# Nanobody substitutions against a DUF1330 protein

The target is a DUF1330 domain-containing protein from Stappiaceae.

Target sequence: MKKGYIVARVQIHDPEGFKTYLDIGLPSLDRFGGRSLVLGGQYTTFEGQERERHVVIEFDSYQTALDCYNSPEYQAAAEIRKRYAETDLVVVEGT

Starting nanobody (VHH) sequence: QVQLQESGGGLVQAGGSLRLSCVASGRSLAGLSSVWFRQAPGKERKFVAAIYKVGASYAESVKGRFTISRDNAKNTVHLQMNSLKPEDTAVYYCHSKDWWSGEEYWGKGTQVTVSS

Backbone model:
Amino acid sequence: MKKGYIVARVQIHDPEGFKTYLDIGLPSLDRFGGRSLVLGGQYTTFEGQERERHVVIEFDSYQTALDCYNSPEYQAAAEIRKRYAETDLVVVEGT
Amino acid sequence: QVQLQESGGGLVQAGGSLRLSCVASGRSLAGLSSVWFRQAPGKERKFVAAIYKVGASYAESVKGRFTISRDNAKNTVHLQMNSLKPEDTAVYYCHSKDWWSGEEYWGKGTQVTVSS
Repeated sequence: MKKGYIVARVQIHDPEGFKTYLDIGLPSLDRFGGRSLVLGGQYTTFEGQERERHVVIEFDSYQTALDCYNSPEYQAAAEIRKRYAETDLVVVEGT
Repeated sequence: QVQLQESGGGLVQAGGSLRLSCVASGRSLAGLSSVWFRQAPGKERKFVAAIYKVGASYAESVKGRFTISRDNAKNTVHLQMNSLKPEDTAVYYCHSKDWWSGEEYWGKGTQVTVSS
């Protein structure tokens, strides 16, 4: 069965504010069975705009990843994240 | 070395209550996501409740009956289970995660059996 993913690149402007997002919002991913495959690991940027943190969260399906992103719990966390960081975020189906 | 140890399980009649505890050693739970999962025989492990630095989340099947809490001074997470039903019968696992680094920890589980 094809998995689903939240893929994000993050530039953090306010580290203390971003820490609040991590503390309040990201644990809601546990409810949807989110599994971190990449969570701020070592990186090298070869093309495009540099971002300082890279995230890949795997879910059992594309729809599960969408449901997580659209959940009230995650949306509340996302509002906090947007105050303190720039994020390019996509929900995408795997192969 | 981080270790999580669950306790408080046992046999209880339907309608009864149990209080589970998960004590951590080797690291403070204060900065971590802590989650209770459960696994009934022959079934997949399922989310029960999670506690964050601010707030908590519950599976729909346990809302209003279970309460998760944390005692940072004792480095312990609790699950208060009220109005227990036979379908709550499972091994209950404590899980903690650092969402900054991705480090995860699991306990060995504690059995809860609810008789009708």

The site spans a largely helical stretch of the target, from Phe18 to Arg31, and strand residues including Ile12, Ser36, Leu39 and Arg53. Numbering runs sequentially along each chain, with no antibody scheme. All structures and outcomes here are computed predictions rather than measurements.

At the start, binder Ser33, Val35 and Phe47 gather around target Asp30. In CDR2, Tyr52 rests on target Pro27 and Lys53 pairs with target Asp23. In CDR3, Lys97 reaches target Ser36, while Trp99 and Trp100 cover hydrophobic surface. Each candidate is built on and compared with the template, the best design so far.

1. The Tyr58Phe variant's predicted binding parallels the template's. In CDR2, Tyr58 only grazes target Arg31, and phenylalanine makes no lasting contact, so the hydroxyl seems to contribute little. The template keeps Tyr58.

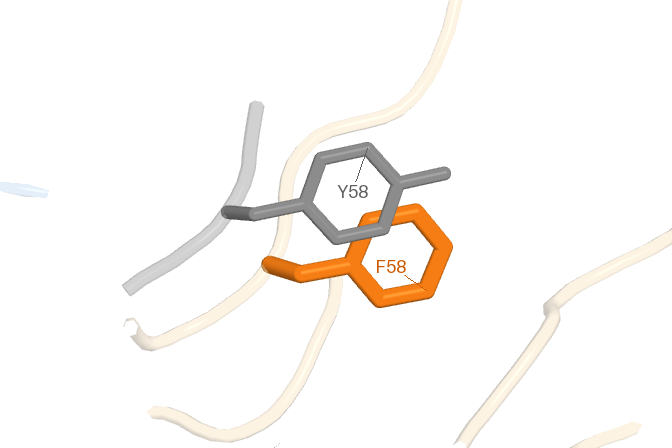
Tyr58Phe, with the old side chain gray and the new one orange; target residues, blue in close-ups, are too distant to be drawn here. Dashes in these pictures mark polar contacts in a single prediction; the text counts only contacts that most of the models share.

2. With Ser57Arg, predicted binding worsens. This CDR2 serine brushes target Arg31, whereas arginine lies against target Pro27, and binder Ser33 loses its hydrogen bond to target Asp30. A positive charge near target Arg31 may be unfavorable. Ser57 stays.

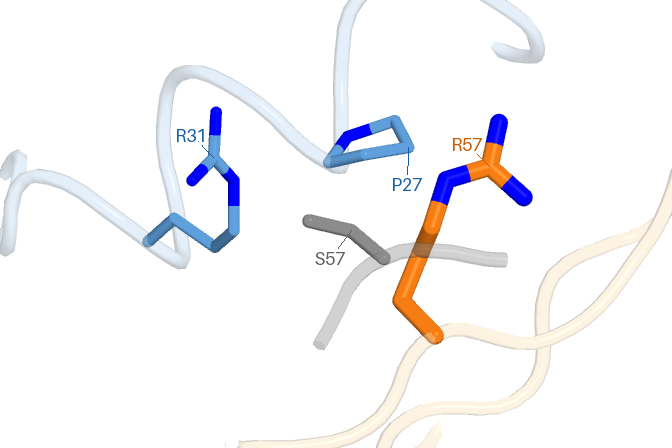
Ser57Arg with target Pro27 and Arg31.

3. The binder with Lys97Val should bind far less avidly than the template. A short, nonpolar valine cannot reproduce the CDR3 lysine's hydrogen bond to target Ser36, but the candidate cannot be placed reliably on the target, so its contacts are unknown. Lys97 stays.

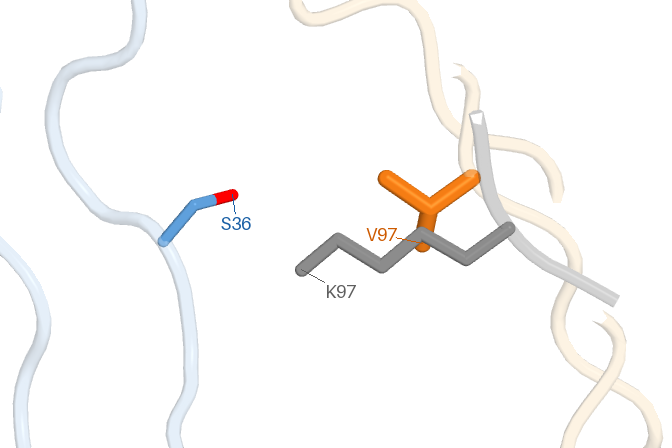
Lys97Val with target Ser36.

4. Carrying Ser101Phe, the modelled complex appears about as stable as the template. Either side chain at this CDR3 position only skims target Leu39. Binder Tyr52 and Val54 gain contacts along target Asp23 to Gly25, while binder Ser33 and Val35 lose theirs with target Asp30, shifts that may cancel. The substitution is not kept.

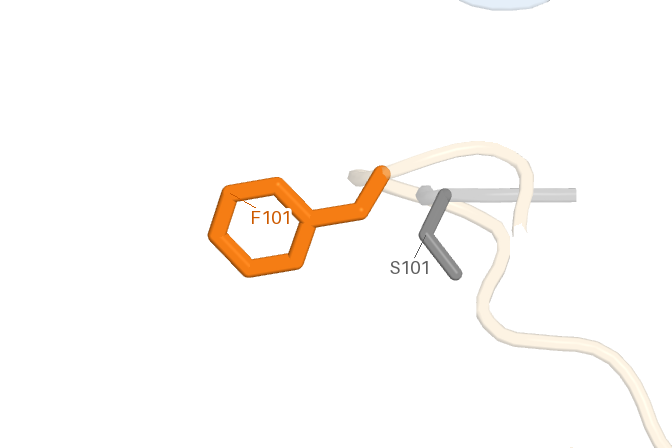
Ser101Phe, with no target residue near enough to draw.

5. After Lys97Thr, the binder is predicted to bind more loosely. The hydrogen bond to target Ser36 gives way to a glancing contact with target Leu39, and binder Ser33 loses its bond to target Asp30. Threonine is polar, so the missing length or charge probably matters. The template is unchanged.

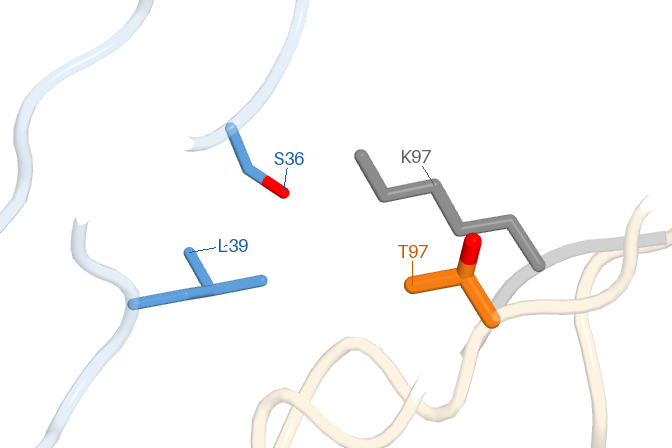
Lys97Thr with target Ser36 and Leu39.

6. The Ser33Lys variant underperforms the template in predicted binding. In CDR1, serine's hydrogen bond to target Asp30 becomes a salt bridge, and the lysine presses against target Leu26 and Asp30. Binder Trp99 and Trp100 also gain contacts, but binder Val35 loses touch with Asp30. Crowding around that aspartate may outweigh the charge pairing. Ser33 stays.

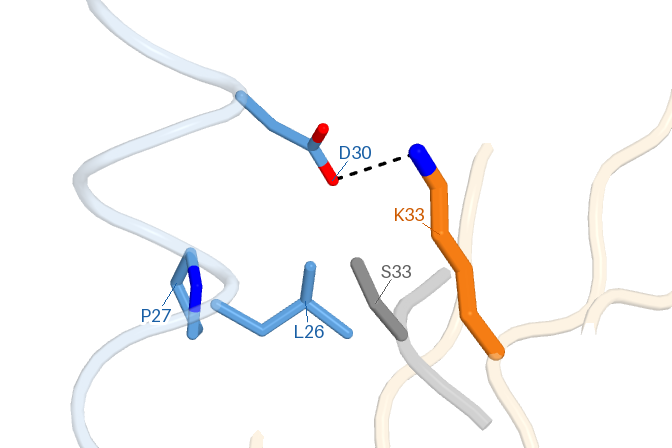
Ser33Lys with target Leu26, Pro27 and Asp30.

7. With Lys97Arg, predicted binding improves. Arginine keeps the hydrogen bond to target Ser36 and adds a salt bridge to target Asp30, plausibly because its broad guanidinium group can serve both partners. Binder Ser33 loses its bond to Asp30. In CDR2, Tyr52 gains contact with target Ile24, and Lys53 gains a backbone hydrogen bond to target Asp23 while nearing the like charge of target Lys19. This candidate becomes the template.

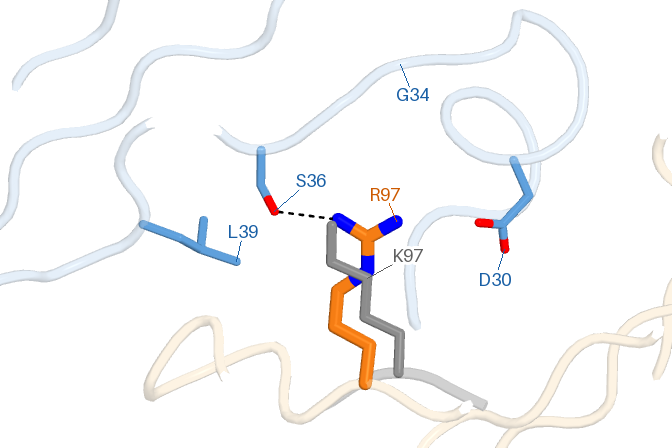
Lys97Arg with target Asp30, Gly34, Ser36 and Leu39.

8. The binder with Trp100Tyr should bind about as avidly as the template. The CDR3 tryptophan nestles against target Ile12, Phe18, Leu22 and Arg53. Tyrosine retains only the Leu22 contact and the backbone hydrogen bond to target Arg53, and binder Lys53 loses its backbone bond to target Asp23. The contacts do not explain why these losses are tolerated. Trp100 stays.

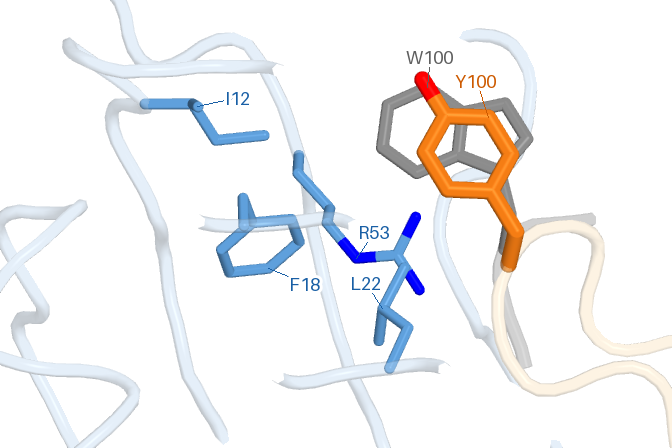
Trp100Tyr with target Ile12, Phe18, Leu22 and Arg53.

9. Carrying Gly31Asp/Ser57Asp, the modelled complex appears more stable than the template. Binder position 31, in CDR1, has no persistent contact before or after. At binder position 57, a hydrogen bond to target Arg31 becomes a salt bridge. Charge complementarity would fit both this gain and the poorer result with arginine there, although neither substitution is tested alone. Both enter the template.

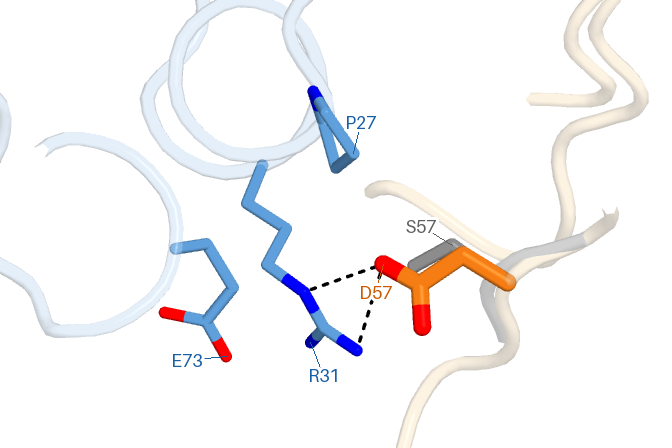
Ser57Asp with target Pro27, Arg31 and Glu73.

10. After Val54Pro, the binder is expected to bind more loosely. In CDR2, valine touches target Asp23 and Ile24 and makes a backbone hydrogen bond with Asp23; proline keeps only the Ile24 contact. Binder Lys53 also loses its backbone bond to Asp23, and binder Tyr52 releases target Gly25 and Asp30, although binder Arg97 picks up bonds to target Asp30 and Ser36. Proline's rigid ring and missing amide hydrogen probably disturb the loop's backbone pairing. Val54 stays.

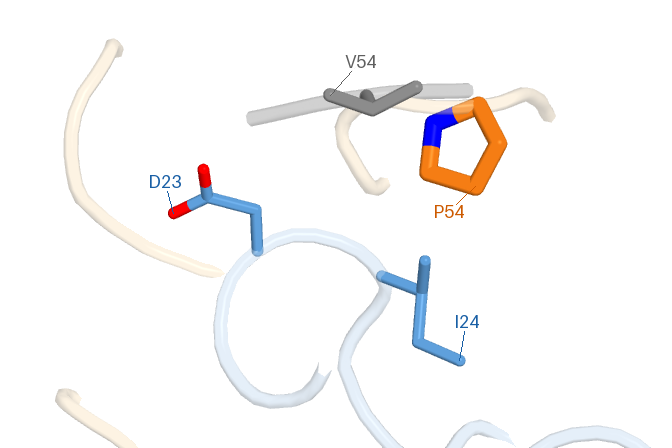
Val54Pro with target Asp23 and Ile24.

11. The Tyr52Met variant outperforms the template in predicted binding. Methionine preserves this CDR2 position's packing against target Ile24 and Pro27, giving up contact with target Gly25 and a hydrogen bond to target Asp30. Binder Phe37 now meets Asp30, binder Arg97 trades a bond to the backbone of target Gly34 for a salt bridge with Asp30, and binder Trp99 leaves target Leu22. A flexible, nonpolar side chain may suit this patch while freeing the aspartate for arginine. This candidate becomes the template.

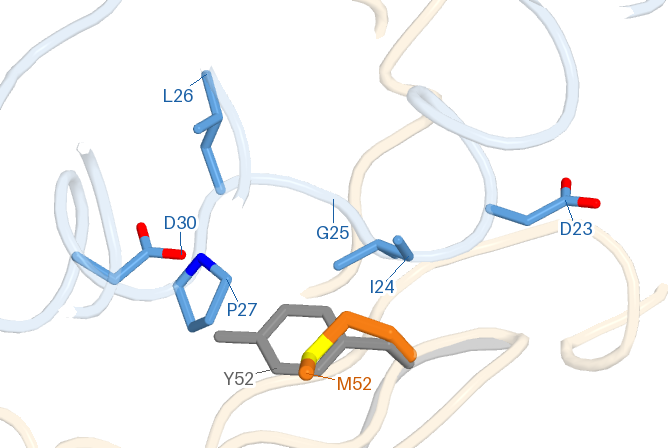
Tyr52Met with target Asp23 through Pro27 and Asp30.

12. With Val54Phe/Glu104Val, predicted binding worsens sharply. Phenylalanine still touches target Asp23 but lacks valine's backbone hydrogen bond to it. In CDR3, Glu104 has a faint contact with target Ser36 that valine does not maintain. New contacts from binder Arg97 to target Ser36 and binder Trp99 to target Leu22 do not compensate. The lost backbone bond may matter, as with proline, but the two effects cannot be separated. Neither substitution is kept.

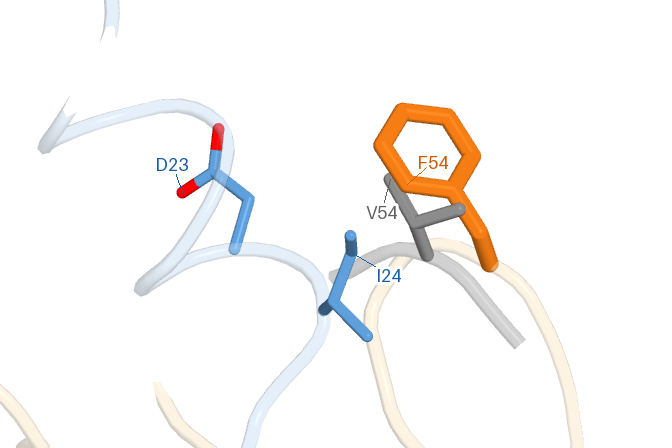
Val54Phe with target Asp23 and Ile24.

13. The binder with Asp98Asn should bind about as avidly as the template. This CDR3 aspartate scarcely reaches target Leu39, and asparagine has no stable contact, though binder Arg97 gains a hydrogen bond to target Ser36. The negative charge seems dispensable here. The template keeps Asp98.

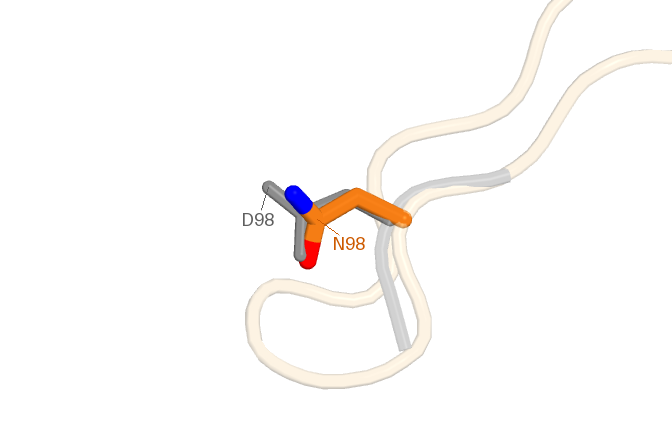
Asp98Asn, with no target residue near enough to draw.

14. Carrying Val35Lys, the modelled complex appears far less stable than the template. The CDR1 valine sits against target Asp30. Lysine might crowd that spot or repel binder Arg97, but there is no dependable bound arrangement to show this. Val35 stays.

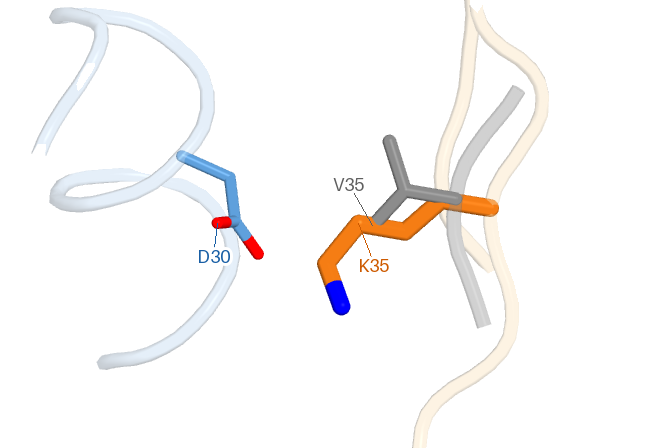
Val35Lys with target Asp30.

15. After Lys53His/Arg97Gly, the binder is predicted to bind far more loosely. In the template, binder Lys53 holds target Asp23 through packing, a backbone bond and a salt bridge, while binder Arg97 pairs with target Asp30. The candidate's placement is too uncertain to assign contacts. Glycine and a mostly neutral histidine probably forfeit both charge pairs, though each one's share of the loss is unknown. Neither is kept.

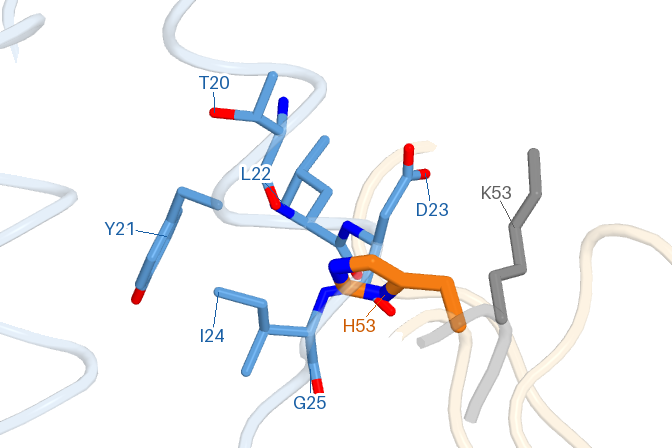
Lys53His, laid onto the earlier design's pose, with target Thr20 through Gly25.

16. The Val35Arg variant greatly underperforms the template in predicted binding. Arginine keeps valine's contact with target Asp30 and adds a salt bridge, but binder Arg97 loses its own bridge to that residue. Binder Val54 also stops packing against target Asp23, while binder Trp99 gains target Leu22. Together with the lysine result, this suggests that a long cation here competes with Arg97. Val35 stays.

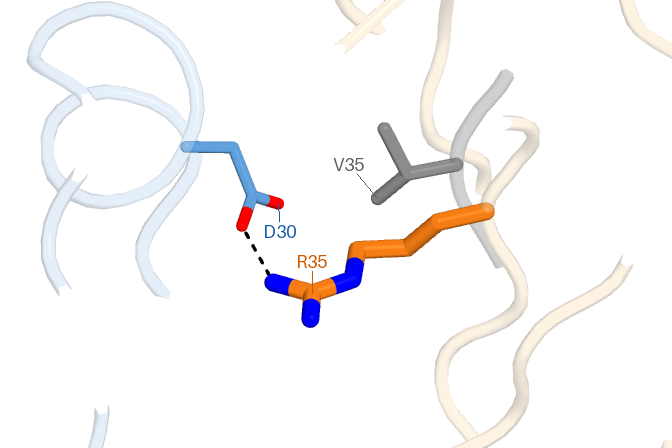
Val35Arg with target Asp30.

The best design is candidate 11, carrying Gly31Asp/Tyr52Met/Ser57Asp/Lys97Arg, and it is predicted to bind far better than the starting nanobody.

Final sequence: QVQLQESGGGLVQAGGSLRLSCVASGRSLADLSSVWFRQAPGKERKFVAAIMKVGADYAESVKGRFTISRDNAKNTVHLQMNSLKPEDTAVYYCHSRDWWSGEEYWGKGTQVTVSS

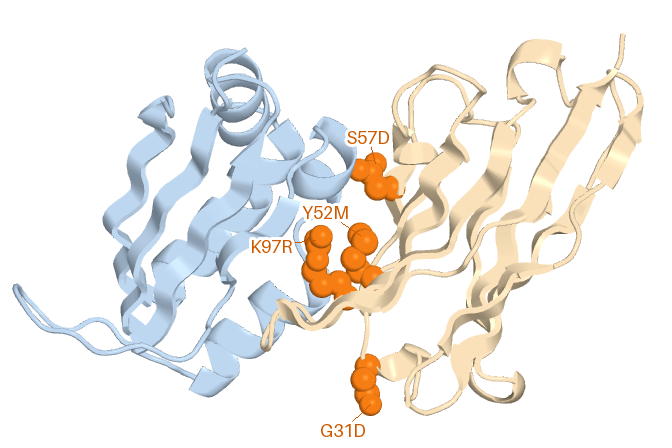
The final complex, with the target pale blue, the binder pale orange and the side chains that differ from the start as orange spheres.

For this target, the predictions favor precisely placed charge partners: binder Arg97 for target Asp30, binder Lys53 for target Asp23 and binder Asp57 for target Arg31. Only the first is tested in isolation, and its salt bridge comes and goes between models. They also favor methionine at binder position 52, against target Ile24 and Pro27, and valine at 54, whose backbone pairs with target Asp23. Binder Val35, Phe37 and Phe47 pack around target Asp30. Binder Trp99 covers target Leu26 and Leu29, and binder Trp100 covers target Ile12, Phe18 and Leu22, although tyrosine does about as well at 100.

The substitutions tried at the peripheral binder positions 58, 98 and 101 make little difference. The predictions disfavor short, uncharged residues at binder position 97, proline and possibly bulky residues at 54, arginine at 57, and long cations at 33 or 35, even when these form a salt bridge with target Asp30.